Antibody Substitutions at the Surface of a DnaJ-like Chaperone

The binder covered a largely helical surface, rich in arginine and lysine, together with an adjoining loop, on a DnaJ-like chaperone protein from Gammaproteobacteria. All structures and binding calls here came from prediction, and none was measured.

Target sequence: MDQLEAMLRGAYAGQAGGTSNYSTSQQIDDAYKVLGVSSEASDQEIKRAYRKLMSENHPDKLAGRGMPESMRDMAEERTREISHAYDVIKEARSKGH

Starting antibody Fv: VH: EVQLLESGGGLVQPGGSLRLSCAASGFTFSTYNMAWVRQAPGKGLEWVSRIRAEDGLIHYADSVKGRFTISRDNSKNTLYLQMNSLRAEDTAVYYCAGESPSYDGDTGYYSSSGIDHWGQGTLVTVSS VL: DIQMTQSPSSLSASVGDRVTITCRASQSVFEELAWYQQKPGKAPKLLIYKADDLHTGVPSRFSGSGSGTEFSLTISGLQPDDFATYYCQQRWGFPSTFGQGTKVEIK

This is the structural model for those sequences.
Amino acid sequence: MDQLEAMLRGAYAGQAGGTSNYSTSQQIDDAYKVLGVSSEASDQEIKRAYRKLMSENHPDKLAGRGMPESMRDMAEERTREISHAYDVIKEARSKGH
Amino acid sequence: EVQLLESGGGLVQPGGSLRLSCAASGFTFSTYNMAWVRQAPGKGLEWVSRIRAEDGLIHYADSVKGRFTISRDNSKNTLYLQMNSLRAEDTAVYYCAGESPSYDGDTGYYSSSGIDHWGQGTLVTVSS
Amino acid sequence: DIQMTQSPSSLSASVGDRVTITCRASQSVFEELAWYQQKPGKAPKLLIYKADDLHTGVPSRFSGSGSGTEFSLTISGLQPDDFATYYCQQRWGFPSTFGQGTKVEIK
């Protein structure tokens, strides 16, 4: 059970292990995947990708379209995910990367 | 030259009605989201209502829902605000406001850049 | 409704000073935050949109920063023309809401 839980939590195990560099590196890789951009993208390209994804999930875009509350809840969760990914990338690049 | 010119303000008793108009020129009115923003004397800005250019979708501030109706006539380049059941707290300068659509050619999405066109305002006074 | 709180309510500063005004949202508005300048008897003017994008024609001494719930407007090298009241506006949720304003007085 513990090994199966560790496998199911693979990213968490890597993050929680004694190698914080793996945890940080995996968070950064995942953030680029969330934004759908290359780690080699320019800061401007990343900002554009972020803004595009946020615009697609903006409450104004969803308003008046007959969307159920569960779909608005998913969009809200998606915006938190996108925003967190953008913050991770900004933090990583501000530290000399 | 971009212009937004409000009219229709004045003195009215509580429970009364007024209709504000905003004549627009110098830009493509039909592509702009249009809004009303008000400012009570000596107070800050309060967003009142917006009508979306794309499909006419309307939002109101809670303080005016059921009493105010925003509308637009693109053929006359005119924005309207019908104000019914007026109260003393509706006393304010009412600004006509335009939000230019920011078209991002890279993403193909419109993104509003804030309120970049403002009229000079028309004063509405509701007094018993 | 998303409440926007500005601080300070007013400030006095000298020409050439660096001035910072803050705006706090009651919940995240991400980067959907605009700043406006209003002089007495005049309509507001847009300064900053999307937290940090300078509107066309606005002097570069104005800059915006922040995301989420905390935002700042900075004037670097205050000029006599900058005597005004400044408002933030969140543009994420409806109804859209403004902060209560910050009055900047030039000594």

Numbering runs sequentially along each chain, without an antibody numbering scheme. Binder residues are marked heavy-chain or light-chain, and unmarked residues belong to the target. Each mutant was built on and compared with the baseline, the best design up to that point.

1. The first mutant combined heavy-chain D55Q with light-chain W92F. The aspartate had no steady contact, while the tryptophan lay against Met54, His58, Pro59 and Thr79. The predicted call: far worse. No reliable pose emerged. The smaller ring may have covered that patch poorly, although either substitution could have been responsible.

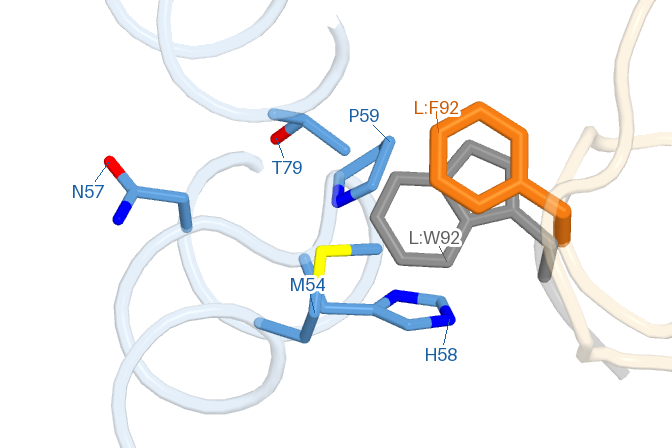
Light-chain W92F near target Met54, His58, Pro59 and Thr79, with the old side chain gray, the new one orange and target residues blue. These views use one predicted model apiece and draw its polar contacts as dashes; the description keeps to bonds found in a majority of the models.

2. Light-chain F30Y and K50R changed a phenylalanine resting on Met54, Thr79 and Ser83, and a lysine that packed against Arg51 and shared a backbone hydrogen bond with it. Following these substitutions, the target was predicted to be bound better, and both entered the baseline. The contacts persisted, though the new arginine brought like charge close to Arg51. The tyrosine hydroxyl plausibly suited the polar threonine and serine, but the contacts did not explain the gain.

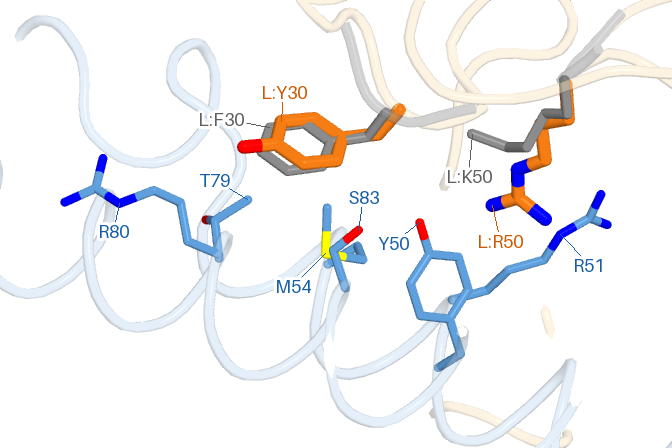
Light-chain F30Y and K50R near target Arg51, Met54, Thr79 and Ser83.

3. Heavy-chain R52Q came with light-chain D52A. The arginine had formed a salt bridge with Asp60 and hydrogen bonds to the backbone of Asp60 and Ala63, and the aspartate had bridged Lys47 and Arg51. In the model, the pair seemed unfavorable to binding. Glutamine only grazed Asp60, alanine had no steady partner, and light-chain Arg50 lost its hydrogen bond. Removing these charge pairs probably contributed.

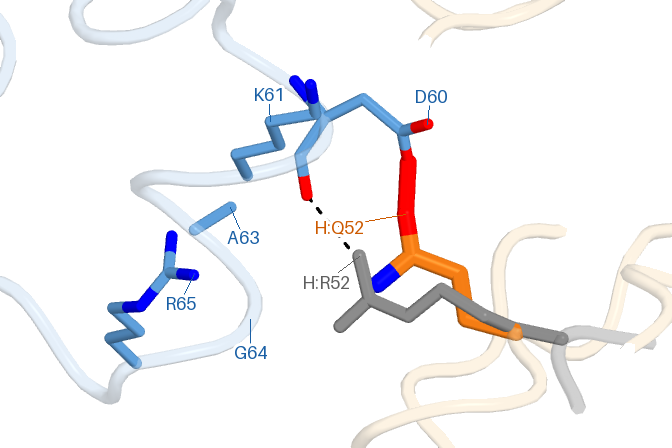
Heavy-chain R52Q near target Asp60, Ala63 and Arg65.

4. Light-chain D53T and W92P replaced an aspartate paired with Arg51 and the tryptophan over Met54, His58, Pro59 and Thr79. The predicted affinity trailed far behind the baseline's, with no dependable pose. Threonine cannot form a salt bridge, and proline offers little surface while constraining the backbone, so either could have mattered.

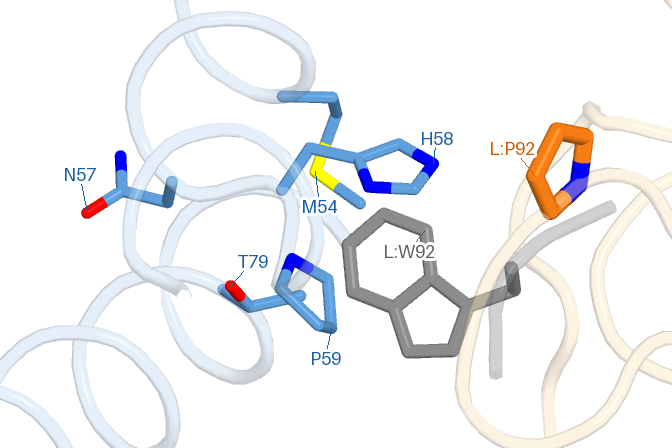
Light-chain W92P, laid onto the earlier design's pose, near target Met54, His58, Pro59 and Thr79.

5. Heavy-chain L57I altered a leucine lying on Ala63 and Gly64, and light-chain Y30F altered the tyrosine on Met54, Thr79 and Ser83. The computed call: worse. Phenylalanine kept the packing, but isoleucine only brushed the loop. Heavy-chain Arg52 also lost its bond to Ala63, and heavy-chain Glu54 its bridge to Arg65, suggesting a looser hold on that loop.

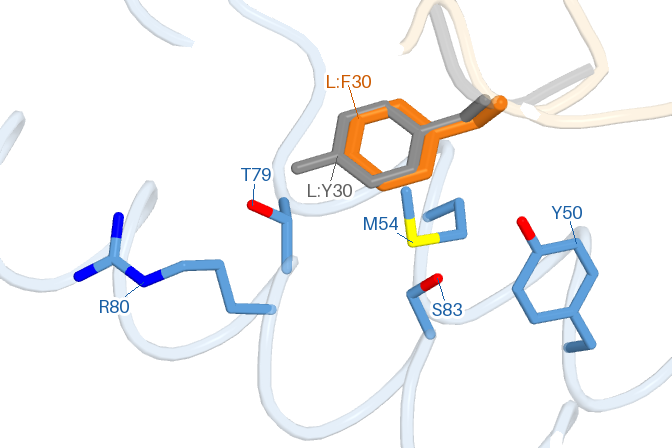
Light-chain Y30F near target Met54, Thr79 and Ser83.

6. Heavy-chain Y110F and light-chain F94Y involved a tyrosine skimming Lys61 and a phenylalanine against Asp60. Following them, the target was expected to be bound about as well as by the baseline, which was retained. Both rings kept their contacts, and heavy-chain Thr107 gained packing on Arg51. A hydroxyl apparently mattered little at either site.

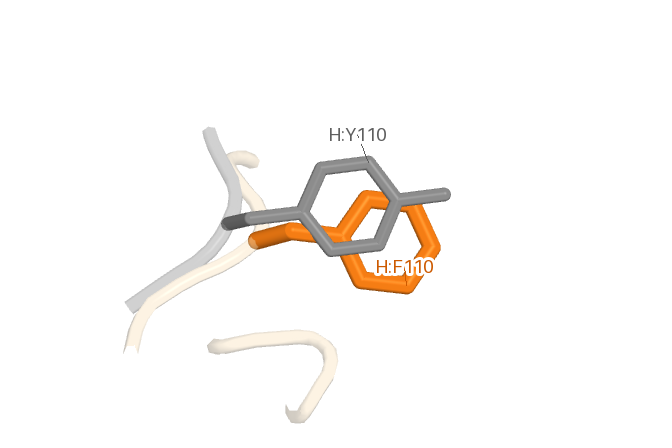
Heavy-chain Y110F, with no target residue close enough to be drawn.

7. Heavy-chain R52K and light-chain Y30R replaced the arginine holding Asp60 and Ala63 and the ring on Met54, Thr79 and Ser83. The pair seemed strongly unfavorable to predicted binding, and no trustworthy pose was found. Lysine keeps the charge but lacks arginine's spread of hydrogen-bond donors, while the new arginine may have suited a partly nonpolar patch badly.

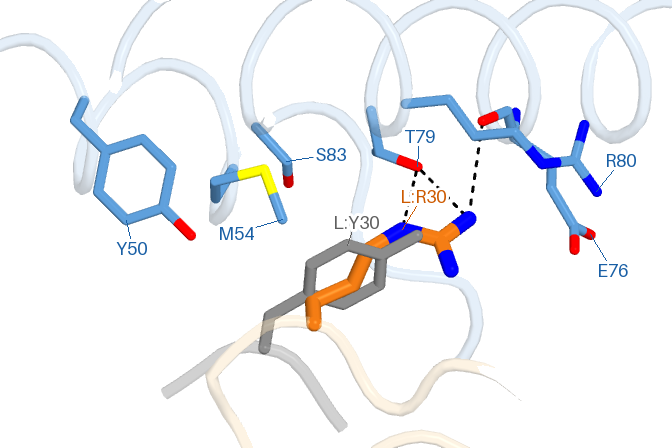
Light-chain Y30R near target Met54, Thr79, Arg80 and Ser83.

8. Light-chain Y30I and D53N changed that same ring and the aspartate paired with Arg51. The modelled affinity fell far short of the baseline's, and the complex could not be placed reliably. Asparagine preserves shape but not charge, and isoleucine lacks a flat face. Either loss might have been the cause.

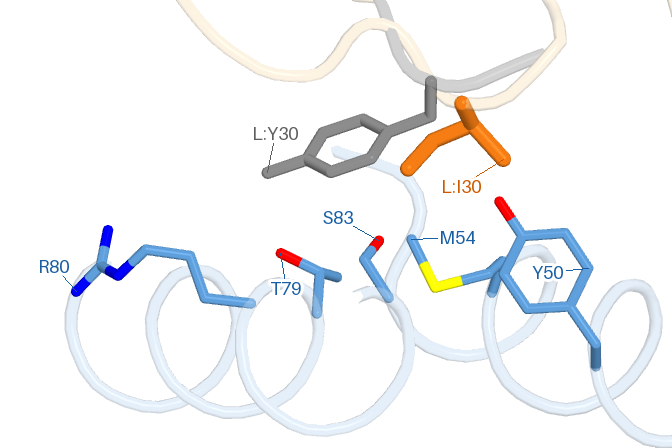
Light-chain Y30I near target Met54, Thr79 and Ser83.

9. Heavy-chain R52L and Y109L replaced the arginine bound to Asp60 and Ala63 and a tyrosine grazing Ser55 and Lys61. The predicted call: worse. Heavy-chain Leu109 packed against Arg51 and Lys52, but heavy-chain Leu52 scarcely reached Asp60. The added packing probably could not repay the lost salt bridge and hydrogen bonds.

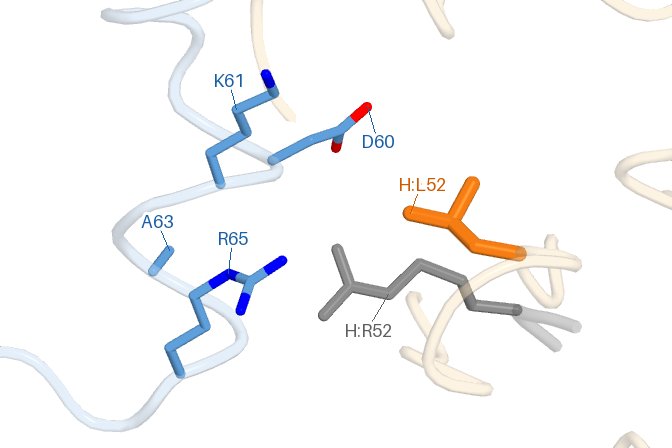
Heavy-chain R52L near target Asp60, Ala63 and Arg65.

10. Light-chain D52Q and S96W changed the aspartate bridging Lys47 and Arg51 and a serine without steady contacts. Following these substitutions, the target was predicted to be bound better, and both joined the baseline. Glutamine made only glancing contact with those basic residues, while tryptophan packed against Asp60, perhaps filling unused space. The aspartate thus looked dispensable, pointing toward heavy-chain Arg52 as the costlier loss in mutant 3.

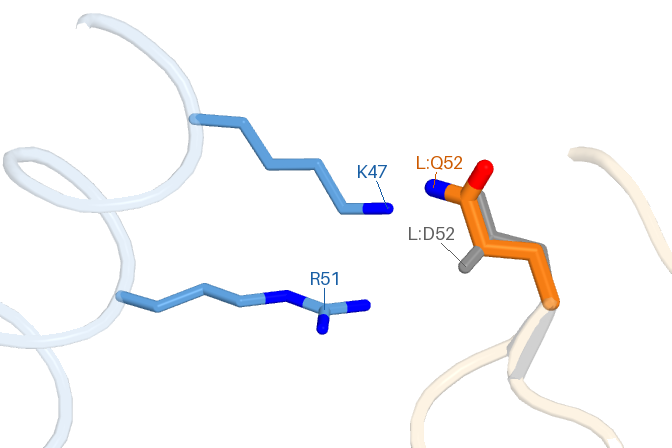
Light-chain D52Q near target Lys47 and Arg51.

11. Heavy-chain Y109D came with light-chain R50K. The tyrosine now rested on Lys52, and the arginine lay against the like-charged Arg51. The pair seemed favorable to predicted binding and was carried forward. The restored lysine recovered the backbone hydrogen bond to Arg51, and the aspartate lightly touched Arg51 and Ser55. Reduced repulsion near this basic helix was a plausible reason, with neither substitution isolated.

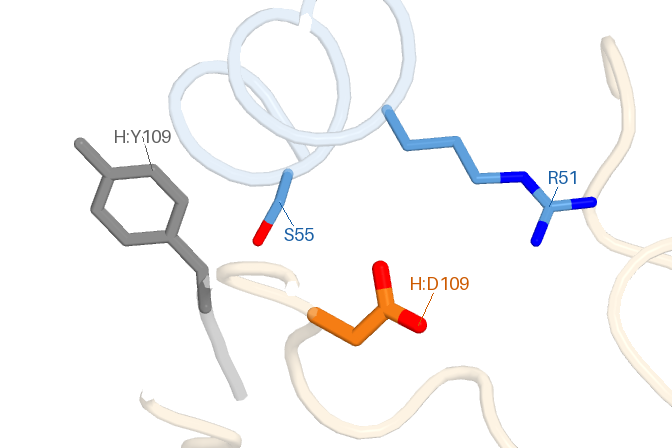
Heavy-chain Y109D near target Arg51 and Ser55, with the old binder laid onto the new pose.

12. Heavy-chain L57G and light-chain Y30F replaced the leucine on Ala63 and Gly64 and the tyrosine on Met54, Thr79 and Ser83, which by now also hydrogen-bonded to Thr79. The computed affinity trailed the baseline's. Glycine made no steady contact, and phenylalanine packed without the hydrogen bond. As in mutant 5, the cost could have come from either site.

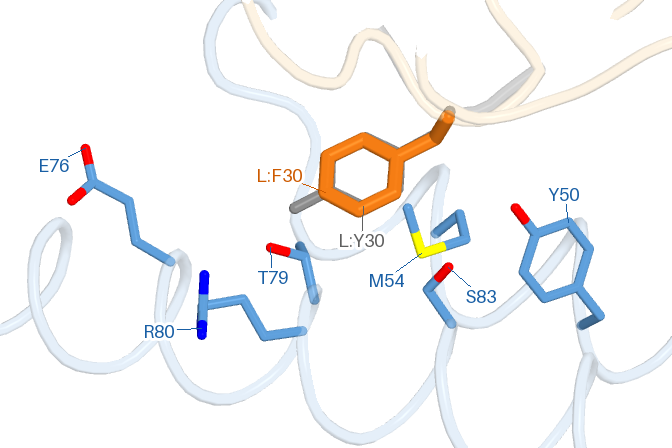
Light-chain Y30F near target Met54, Thr79 and Ser83.

13. Heavy-chain E54R and light-chain E31D changed two glutamates, the first paired with Arg65, the second paired with Arg51 and resting on Tyr50. The predicted call: far worse. No credible pose remained. Reversing the charge probably repelled Arg65, and the shorter aspartate may have fallen short of Arg51.

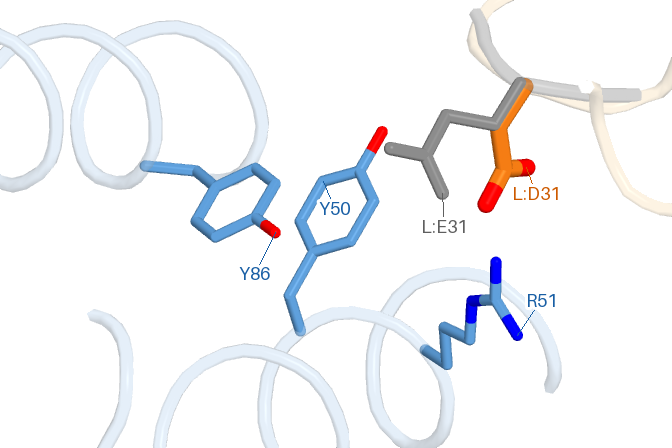
Light-chain E31D, laid onto the earlier design's pose, near target Tyr50, Arg51 and Tyr86.

14. Heavy-chain T107S and light-chain W96Y altered a threonine skimming Lys52 and the tryptophan against Asp60. Following them, the target was expected to be bound about equally well, so the baseline stood. Serine packed on Arg51, while tyrosine only brushed His58 and Asp60. A small gain and a small loss may have cancelled.

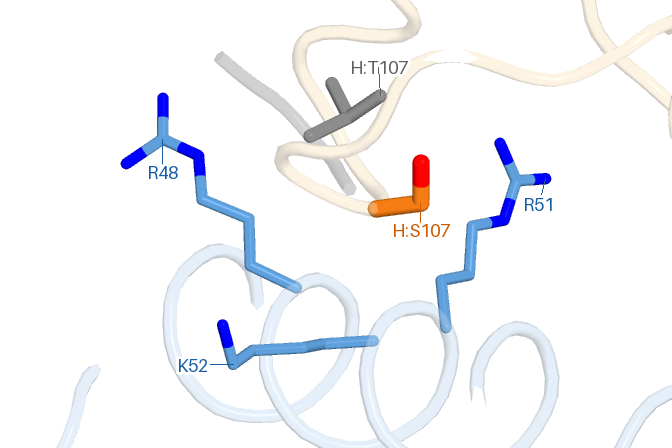
Heavy-chain T107S near target Arg48, Arg51 and Lys52.

15. Heavy-chain R50Y and light-chain R91K replaced two arginines, one bridged to Asp60 and the other sharing a backbone hydrogen bond with His58. In the model, the pair seemed highly unfavorable to binding. Neither replacement held a steady contact. Heavy-chain Tyr110 gained packing on Lys52, but contacts to Arg51, His58 and Gly64 were lost elsewhere, suggesting that one or both arginines had steadied the wider interface.

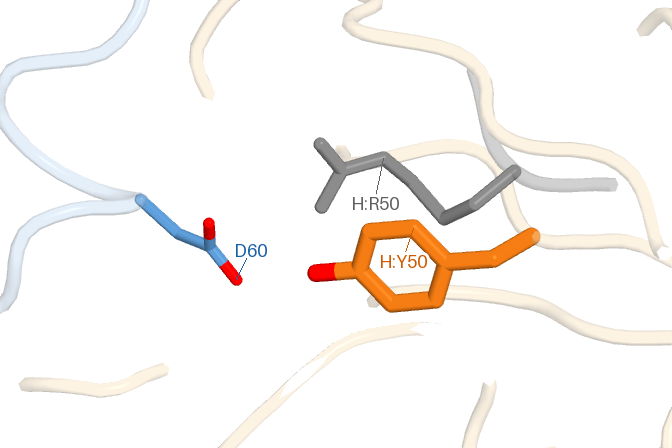
Heavy-chain R50Y near target Asp60.

16. Heavy-chain R52F and light-chain E31Y changed the arginine on Asp60 and Ala63 and the glutamate on Tyr50 and Arg51. The predicted affinity lay far below the baseline's. Phenylalanine found no steady partner, while tyrosine packed on Tyr50 and Tyr86 and hydrogen-bonded to Asp87. Other contacts shifted too, but these gains apparently could not replace the salt bridges to Asp60 and Arg51.

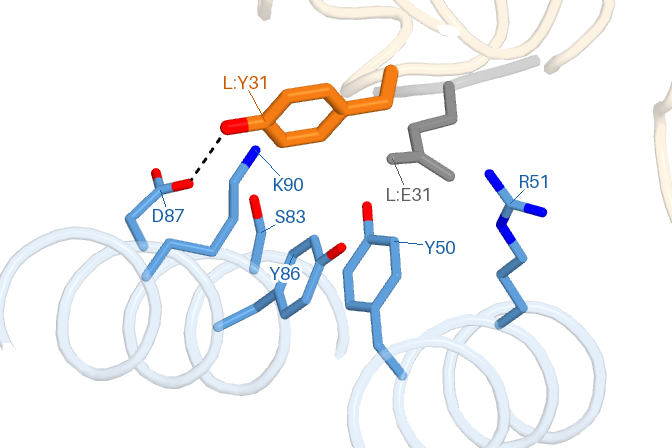
Light-chain E31Y near target Tyr50, Arg51, Tyr86 and Asp87.

17. Heavy-chain D55T and light-chain Y30L replaced an aspartate without steady contacts and the tyrosine on Met54, Thr79 and Ser83. The computed call: far worse. The binder adopted a different pose, with threonine reaching Tyr12 and Arg80, and leucine lying on Asp43, Gln44 and Lys47. Losing the ring may have undone the original arrangement, though the heavy-chain aspartate could have had an indirect role.

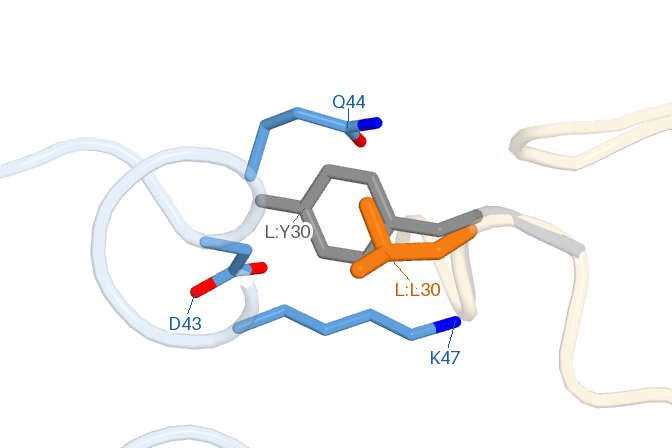
Light-chain Y30L near target Asp43, Gln44 and Lys47, with the old binder laid onto the new pose.

The best design was mutant 11, which carried heavy-chain Y109D and light-chain F30Y, D52Q and S96W. It was predicted to bind far better than the start, with a confidently modelled interface.

Final sequence: VH: EVQLLESGGGLVQPGGSLRLSCAASGFTFSTYNMAWVRQAPGKGLEWVSRIRAEDGLIHYADSVKGRFTISRDNSKNTLYLQMNSLRAEDTAVYYCAGESPSYDGDTGDYSSSGIDHWGQGTLVTVSS VL: DIQMTQSPSSLSASVGDRVTITCRASQSVYEELAWYQQKPGKAPKLLIYKAQDLHTGVPSRFSGSGSGTEFSLTISGLQPDDFATYYCQQRWGFPWTFGQGTKVEIK

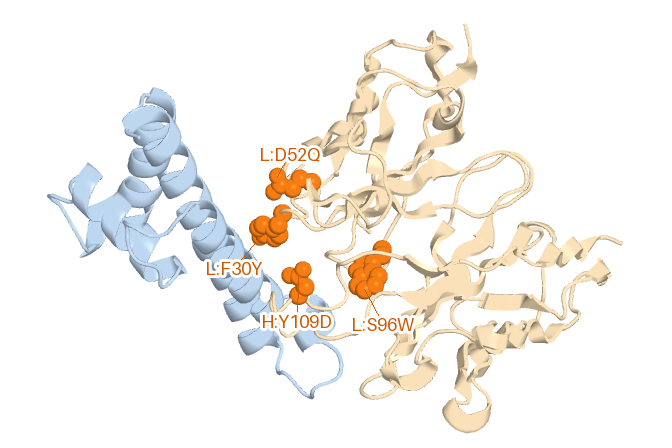
The whole final complex, with the target pale blue, the binder pale orange and side chains that differ from the start as orange spheres.

Because substitutions came in pairs, each positional preference remained an inference. At the target's loop, the predictions favored heavy-chain Arg50 and Arg52 around Asp60, heavy-chain Glu54 opposite Arg65, and heavy-chain Leu57 on Ala63 and Gly64, with light-chain Arg91 holding His58. Over the patch around Met54 and Thr79, they favored large rings, namely light-chain Trp92 and Tyr30, the latter adding a hydrogen bond. Along the basic helix, they favored acidic light-chain Glu31 and Asp53, both paired with Arg51 and the latter finally with Lys47 too, and light-chain Lys50 beside them.

Aromatic exchanges at light-chain 94 and 96 and heavy-chain 110 appeared tolerated, as did glutamine at light-chain 52. The predictions argued against replacing the arginines at Asp60, shrinking light-chain Trp92, removing the ring at light-chain 30, neutralizing light-chain Asp53, or facing Arg65 with another positive charge.